# Nanobody substitutions against RecR

The target is the putative recombination protein RecR from the Bacillus cereus group.

Target sequence: MTCTECTRKEIKTNVKKDELIFTNVPANICTVCNELNFNFRDQLIMEHYSKLERVNPGEIDFADVELAYKTMTIENLIVNSPLQ

Starting nanobody, numbered sequentially along the chain: QVQLVETGGGLVQPGGSLRLSCTASGFTLSNGQMNWVRQAPGKGLEWLSGIGGSGSTTYYADSVKGRFTISRDNAKNTLYLQMNSLQPDDTAVYFCAKMDIYYLDGGIVPLRIIWGQGTQVTVSS

This is the structural model for those sequences.
Amino acid sequence: MTCTECTRKEIKTNVKKDELIFTNVPANICTVCNELNFNFRDQLIMEHYSKLERVNPGEIDFADVELAYKTMTIENLIVNSPLQ
Amino acid sequence: QVQLVETGGGLVQPGGSLRLSCTASGFTLSNGQMNWVRQAPGKGLEWLSGIGGSGSTTYYADSVKGRFTISRDNAKNTLYLQMNSLQPDDTAVYFCAKMDIYYLDGGIVPLRIIWGQGTQVTVSS
Repeated sequence: MTCTECTRKEIKTNVKKDELIFTNVPANICTVCNELNFNFRDQLIMEHYSKLERVNPGEIDFADVELAYKTMTIENLIVNSPLQ
Repeated sequence: QVQLVETGGGLVQPGGSLRLSCTASGFTLSNGQMNWVRQAPGKGLEWLSGIGGSGSTTYYADSVKGRFTISRDNAKNTLYLQMNSLQPDDTAVYFCAKMDIYYLDGGIVPLRIIWGQGTQVTVSS
């Protein structure tokens, strides 16, 4: 069943990628069907960050990660690009 | 093997329309978020549009808003991009990308972003 008209609510949630837990990740949730949506750039940021050689496992506040990435383009964020 | 395959690209005159399809192979699109991205000659990647797993929530970049429409048919395991009023600046390789979202002990574990291989769209007078 498609959730065609729902009241969406802005939330912060935890996202686990490999050995990392990103805290305070912005998302929105449909209050009827509980569908979560994330900003595409934010997901690319989390994926790129998780592949850095110097990243320690554990929790990290996504706000701090996003700030470090504020000037990066989507192309720079794509680690496994299909463009080859 | 898990793949996304884009089809529907081609040559079109300015002002024309084209519908791209992106079909999953080896897995079900289910409720995962989907996106369209393009790369024009001499330019970097540009995000165009996104759609939630159910299809009810859609997002567009300003550059395509009003001209492009994203949709999905989960029963057909397919994502679509309807492109109208095409101009030479829309010439690019178009890619779809899939993201999975599900609840796990109060957290979300997104899968890797799965990319399609791309389909060429050429708008030429």

All structures and outcomes here are computed rather than measured, with each effect judged by comparing how the predicted interfaces score.

## Step 1: L104G + L111N

In the binder's CDR3, Leu104 has no consistent target contact and Leu111 only grazes target Lys17. What happens when they become glycine and asparagine?

Result: The pair is predicted to strengthen binding and becomes the parent, the design that later steps build on and are compared with. The pose shifts, with Asn111 lightly touching target Lys17 and Glu47 and Gly104 still unengaged. Removing poorly buried hydrophobic side chains may help, but neither substitution can be credited alone.

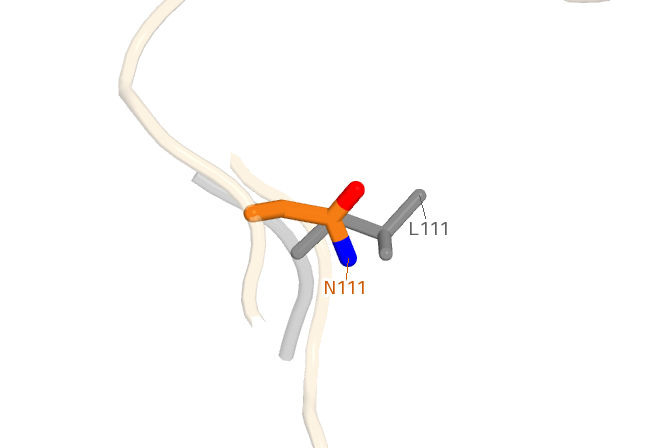
L111N, with the old side chain gray and the new one orange; target residues, blue elsewhere, are too distant to be drawn. The close-ups each come from a single predicted structure, whose polar contacts are dashed; the text counts only contacts that most of the models share.

## Step 2: Q33R

Gln33 in CDR1 rests against target Asn37 and hydrogen-bonds to the backbone of target Phe38. How does arginine fare in its place?

Result: The variant is far inferior by the score, and the parent stays. The model cannot place it reliably, but the longer, charged side chain may fail to reproduce glutamine's hydrogen bond.

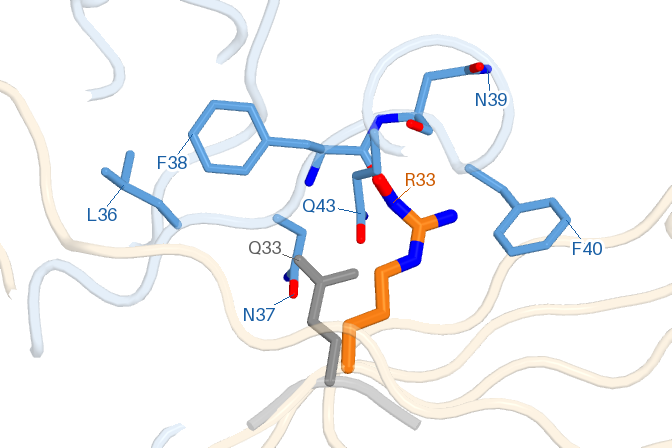
Q33R beside target Asn37, Phe38 and Gln43.

## Step 3: P110R

Pro110 in CDR3 brushes target Asp18. Does a positively charged arginine change anything?

Result: Predicted binding is essentially unchanged, so the parent is kept. Arg110 finds no lasting partner, and the salt bridge one might expect with target Asp18 does not appear.

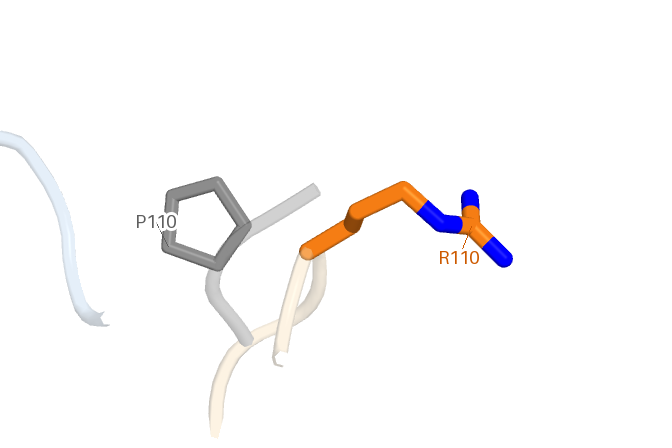
P110R, with the old binder overlaid on the new pose and no target residue near enough to draw.

## Step 4: Q33W + M99Y

Binder Gln33 contacts target Asn37 and Phe38, while Met99 in CDR3 lies against target Phe40 and Gln43. What if both become aromatic?

Result: By the model, this design is much less likely to bind, and it is dropped. Its pose is uncertain. Two rigid rings may crowd a closely fitted patch, though their effects cannot be separated.

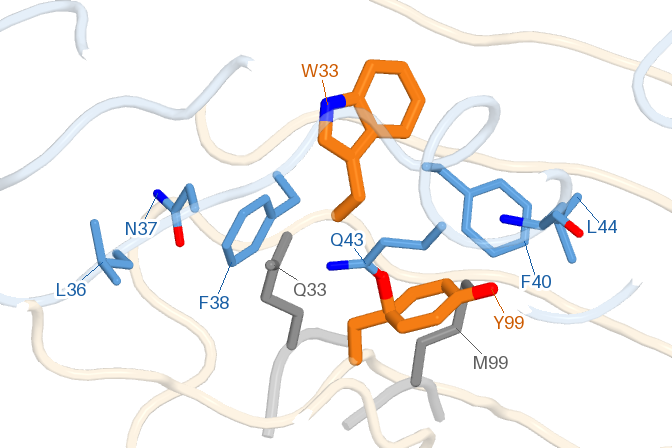
Q33W + M99Y among target Asn37, Phe38, Phe40 and Gln43.

## Step 5: Y102W

Tyr102 in CDR3 makes glancing contact with target Val15 and Lys16. What does the larger ring of tryptophan do?

Result: The score is about level with the parent's, and tyrosine stays. Trp102 skims target Phe38 instead, apparently exchanging one marginal contact for another.

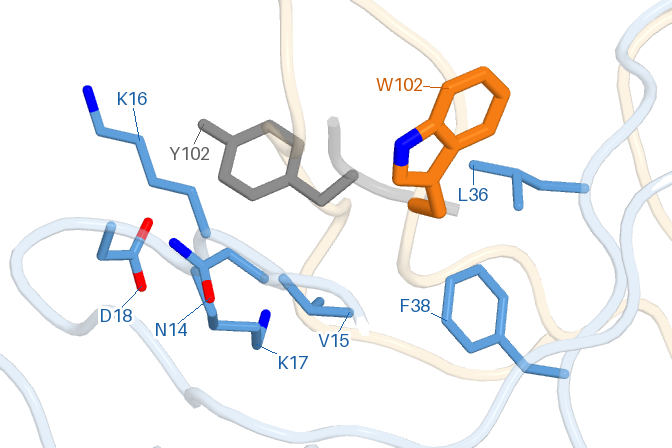
Y102W near target Val15, Lys16 and Phe38.

## Step 6: Q33T + M99Q

Binder Gln33 bonds to the backbone of target Phe38, and binder Met99 sits against target Phe40 and Gln43. How do the polar residues threonine and glutamine compare?

Result: Together they are predicted to weaken binding and are not kept. In a shifted pose, Thr33 hydrogen-bonds to target Asn37, and Gln99 only just reaches target Gln43. The new bond probably does not make up for the lost backbone bond and hydrophobic packing.

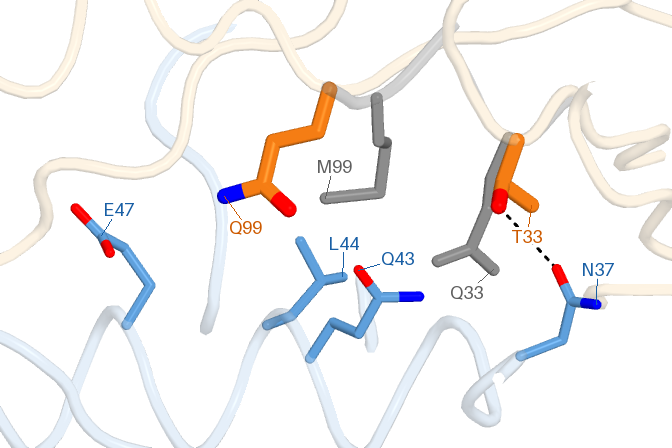
Q33T + M99Q with target Asn37 and Gln43, the old binder overlaid on the new pose.

## Step 7: Q33V

Valine is short, branched and nonpolar. What follows when it replaces binder Gln33 against target Asn37 and Phe38?

Result: Predicted binding weakens sharply, leaving the parent in place. No dependable pose emerges. Valine's side chain cannot hydrogen-bond, which plausibly makes it a poor partner for the target's backbone.

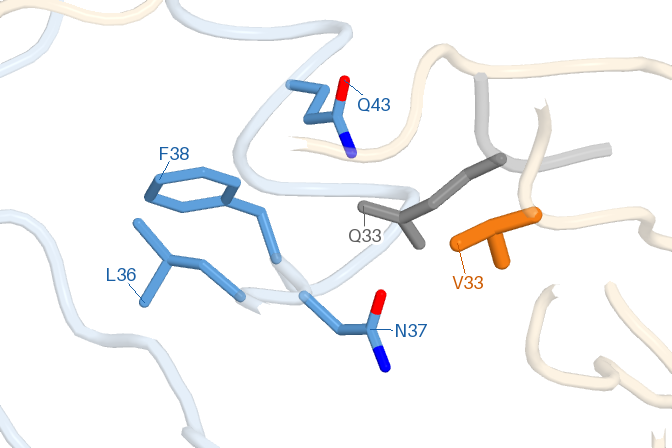
Q33V next to target Leu36, Asn37, Phe38 and Gln43.

## Step 8: M99K + I101A

In CDR3, Met99 meets target Phe40 and Gln43, and Ile101 leans on target Phe38. What is the effect of lysine and alanine here?

Result: The design is far inferior to the parent by the score and is set aside. Its placement is unresolved. Putting a charge beside one target phenylalanine and trimming the packing against another could both contribute.

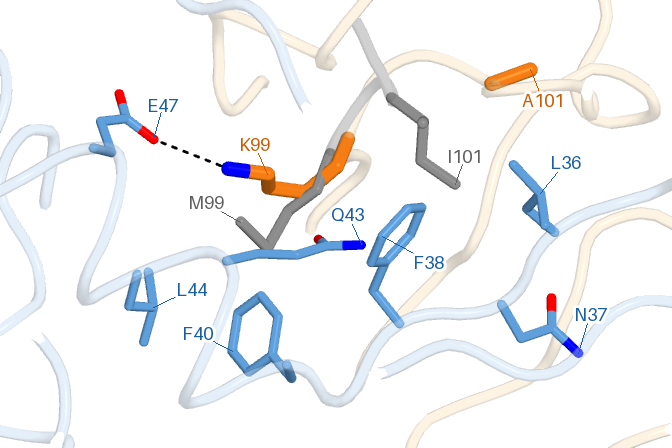
M99K + I101A with target Phe38, Phe40 and Gln43.

## Step 9: G52H + D100Y

Gly52 in CDR2 lies just within reach of target Glu35 and Asn37, whereas Asp100 in CDR3 has no regular target partner. What if they become histidine and tyrosine?

Result: Binding becomes much less likely, by the model, and the parent stands. No pose is trustworthy. A ring may not fit where glycine sat, although the substitution at position 100 could also disturb CDR3.

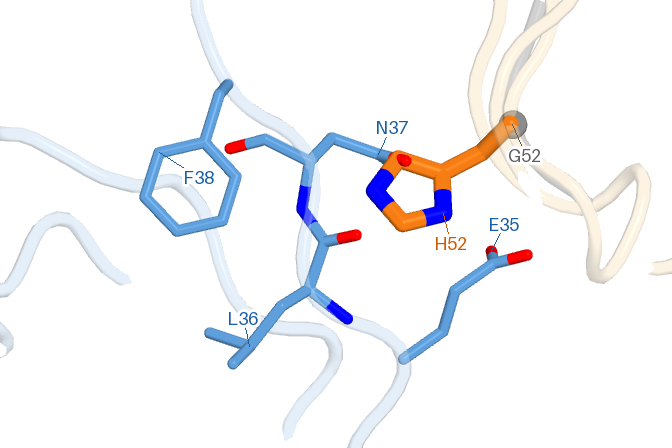
G52H near target Glu35 and Asn37, with the variant overlaid on the parent's pose.

## Step 10: G52R + Y59L

In CDR2, Gly52 grazes target Glu35 and Asn37, and Tyr59 hydrogen-bonds to target Asn28 and Asn37 while resting on the latter. How does the binder respond to arginine and leucine?

Result: The pair is predicted to weaken binding greatly and is discarded. The model offers no clear pose. Leucine lacks tyrosine's hydroxyl and arginine needs much more room than glycine, so either could be responsible.

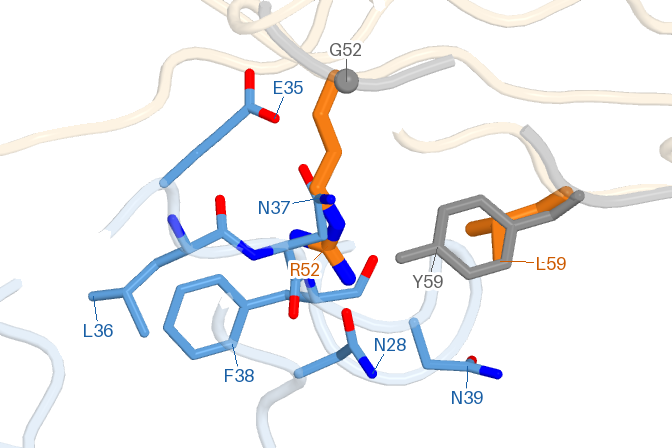
G52R + Y59L with target Asn28, Glu35 and Asn37, the variant overlaid on the parent's pose.

## Step 11: Y102N

Binder Tyr102 lightly touches target Val15 and Lys16. Does exchanging its ring for a small amide matter?

Result: By the model, the variant is about as likely to bind as the parent, which is retained. Asn102 keeps a faint contact with target Lys16. With tryptophan also neutral, this side chain seems to contribute little in this parent.

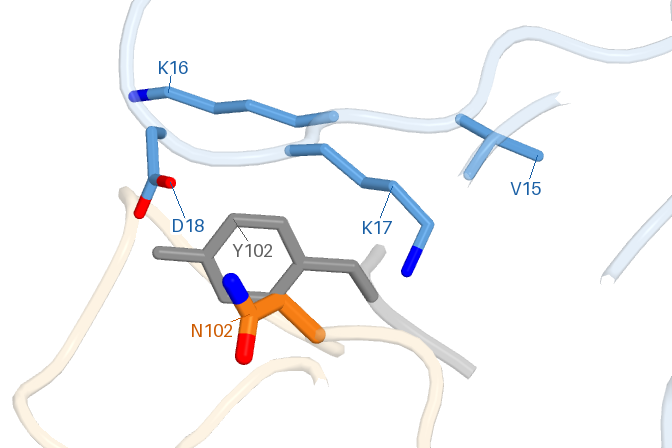
Y102N beside target Val15, Lys16, Lys17 and Asp18.

## Step 12: Y59R + I113L

Binder Tyr59 bonds to target Asn28 and Asn37. Ile113 in CDR3 sits against target Leu44, and its backbone hydrogen-bonds to target Asn80. What do arginine and leucine do in their places?

Result: This variant is inferior by the score and is not carried forward. Its contacts are uncertain. Losing tyrosine's fit to the two asparagines is a plausible cause, but the altered branching at position 113 may matter too.

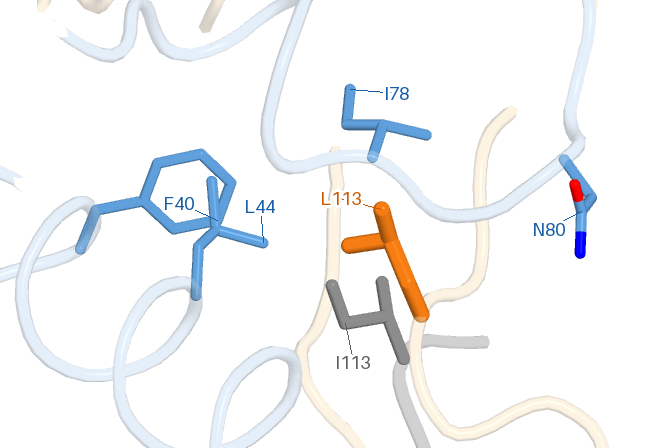
I113L with target Phe40, Leu44, Ile78 and Asn80.

## Step 13: N35R + Y102A

Asn35 in CDR1 lies against target Phe40, and binder Tyr102 skims target Val15 and Lys16. What comes of substituting arginine and alanine?

Result: The model rates binding as far less likely and settles on no pose, so the parent remains. Since position 102 tolerates other substitutions, suspicion falls on the large, charged Arg35 beside target Phe40, although it is not tested alone.

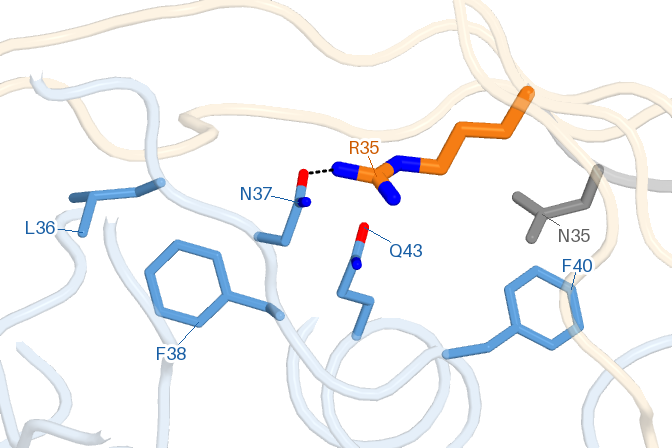
N35R near target Phe38, Phe40 and Gln43.

## Step 14: Q33E

Glutamate has nearly the shape of binder Gln33, which contacts target Asn37 and the Phe38 backbone. Are the two interchangeable?

Result: Glutamate is predicted to weaken binding, and glutamine stays. The pose is in doubt, but chemistry suggests a reason: glutamine's amide can donate a hydrogen bond to a backbone carbonyl, and a charged carboxylate cannot.

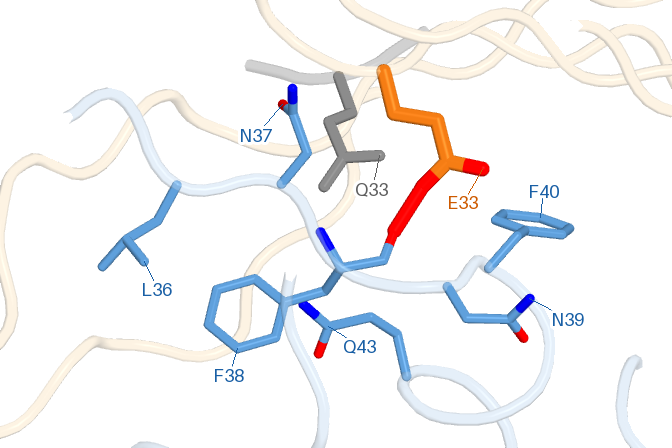
Q33E beside target Asn37, Phe38 and Gln43.

## Step 15: Q33M

Methionine is flexible and similar in length to binder Gln33. How does it do against target Asn37 and Phe38?

Result: It is inferior by the score, has no reliable pose and is not adopted. Together with the other substitutions here, this suggests that the site needs both glutamine's reach and its amide.

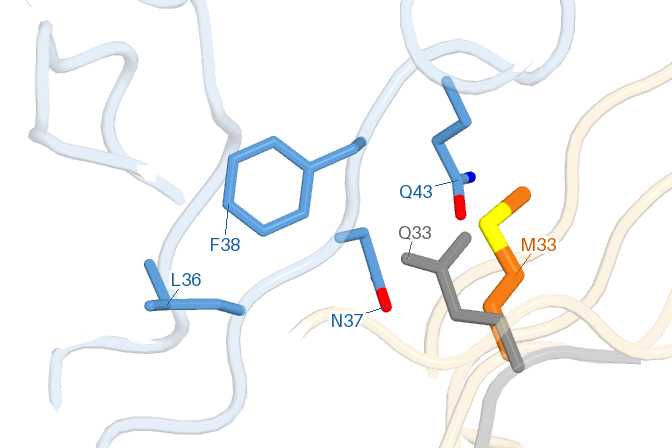
Q33M with target Leu36, Asn37, Phe38 and Gln43.

## Step 16: P110D

Binder Pro110 makes only slight contact with target Asp18. What happens with a negatively charged aspartate?

Result: The variant is superior by the score and becomes the parent. Asp110 hydrogen-bonds through its backbone to target Lys17. In the binder's framework, Trp115 gains contact with target Leu83, while Gln39 parts from that leucine and Phe95 from target Pro82.

Removing proline alone seems insufficient, since arginine made no difference. An acidic residue may better suit the neighboring target Lys16 and Lys17.

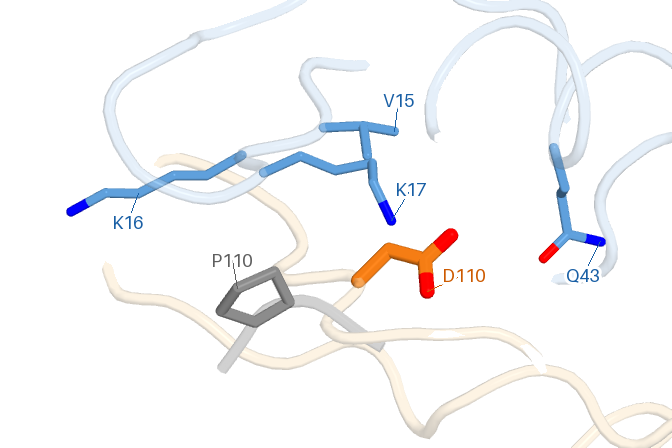
P110D near target Val15, Lys16 and Lys17, with the old binder overlaid on the new pose.

## Step 17: G52S + M99T

Binder Gly52 brushes target Glu35 and Asn37, and binder Met99 rests on target Phe40 and Gln43. How do serine and threonine compare?

Result: This design is more likely to bind, by the model, and takes over as parent. Thr99 keeps both packing partners and adds a hydrogen bond to target Gln43, while Ser52 lightly touches target Arg8, Glu35 and Asn37.

Elsewhere, binder Leu45 and Phe95 gain contact with target Ile78 and Pro82 respectively, the backbone of binder Asn111 bonds to target Lys17, and binder Trp115 leaves target Leu83. Threonine's ability to pack and hydrogen-bond at once may explain the gain, but serine could share the credit.

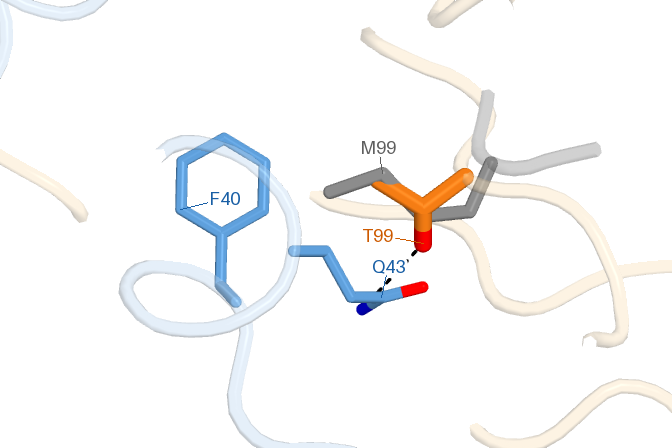
M99T with target Phe40 and Gln43.

## Step 18: V109P

Val109 in CDR3 just reaches target Lys16. What does proline, with its restricted backbone, do here?

Result: It is predicted to strengthen binding and is kept. Pro109 has no persistent target contact, but binder Ile101 now meets target Met46, and binder Asn111 loses its backbone bond to target Lys17. Local contacts do not explain the gain; proline may favor a useful loop shape.

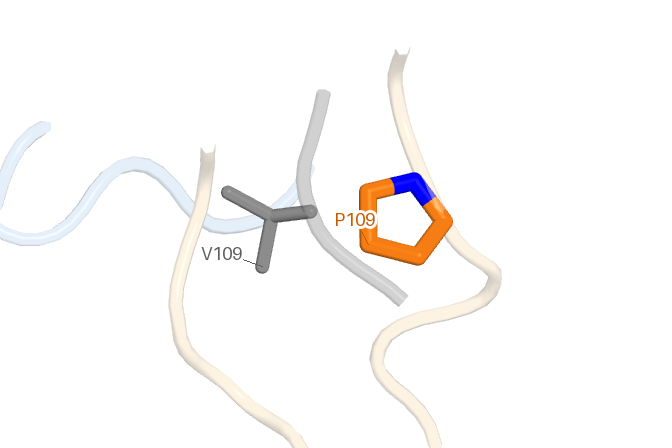
V109P, with the old binder overlaid on the new pose and no target residue close enough to show.

## Which design ranks highest?

The best design carries G52S + M99T + L104G + V109P + P110D + L111N. It is far superior to the start by the score, although its interface is predicted with only moderate confidence.

Final sequence: QVQLVETGGGLVQPGGSLRLSCTASGFTLSNGQMNWVRQAPGKGLEWLSGISGSGSTTYYADSVKGRFTISRDNAKNTLYLQMNSLQPDDTAVYFCAKTDIYYGDGGIPDNRIIWGQGTQVTVSS

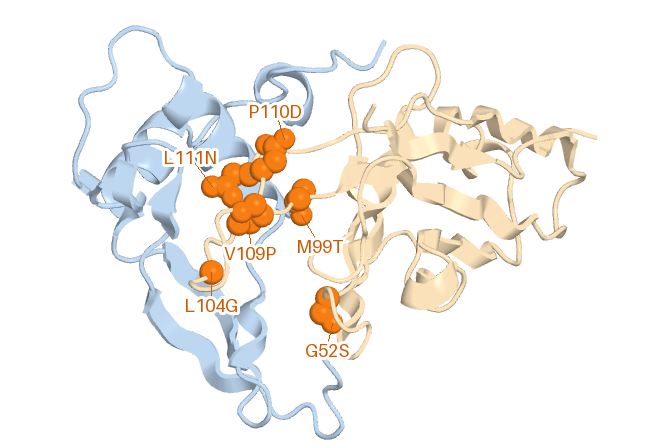
The whole final complex, with the target pale blue, the binder pale orange and side chains that differ from the start as orange spheres.

## What does this target want from a binder?

The predictions favor enclosing target Phe40 with binder Asn35, Val37, Trp47, Thr99 and Trp115, all uncharged. The hydrophobic framework residues Leu45, Phe95 and Trp115 cover the patch formed by target Ile74, Ile78 and Leu83. In CDR3, Ile101 and Ile113 lie along the target helix from Gln43 to Glu47.

Polar contacts appear to need a precise fit. Glutamine at binder position 33, bonded to the target's backbone, outranks every replacement tried. In CDR2, Gly53 and Ser54 hydrogen-bond to target Glu35, Thr57 to target Arg8, and Tyr59 to target Asn28 and Asn37. Small hydroxyl-bearing residues are favored as a pair at binder positions 52 and 99. In CDR3, the model also prefers Pro109, Asp110 and the combination of Gly104 and Asn111, while position 102 appears tolerant.

The predictions argue against replacing binder Gln33. On the less certain evidence of paired substitutions, they also disfavor losing Tyr59, trimming Ile101, and placing bulky rings or positive charges at binder positions 52 and 99, or arginine at 35.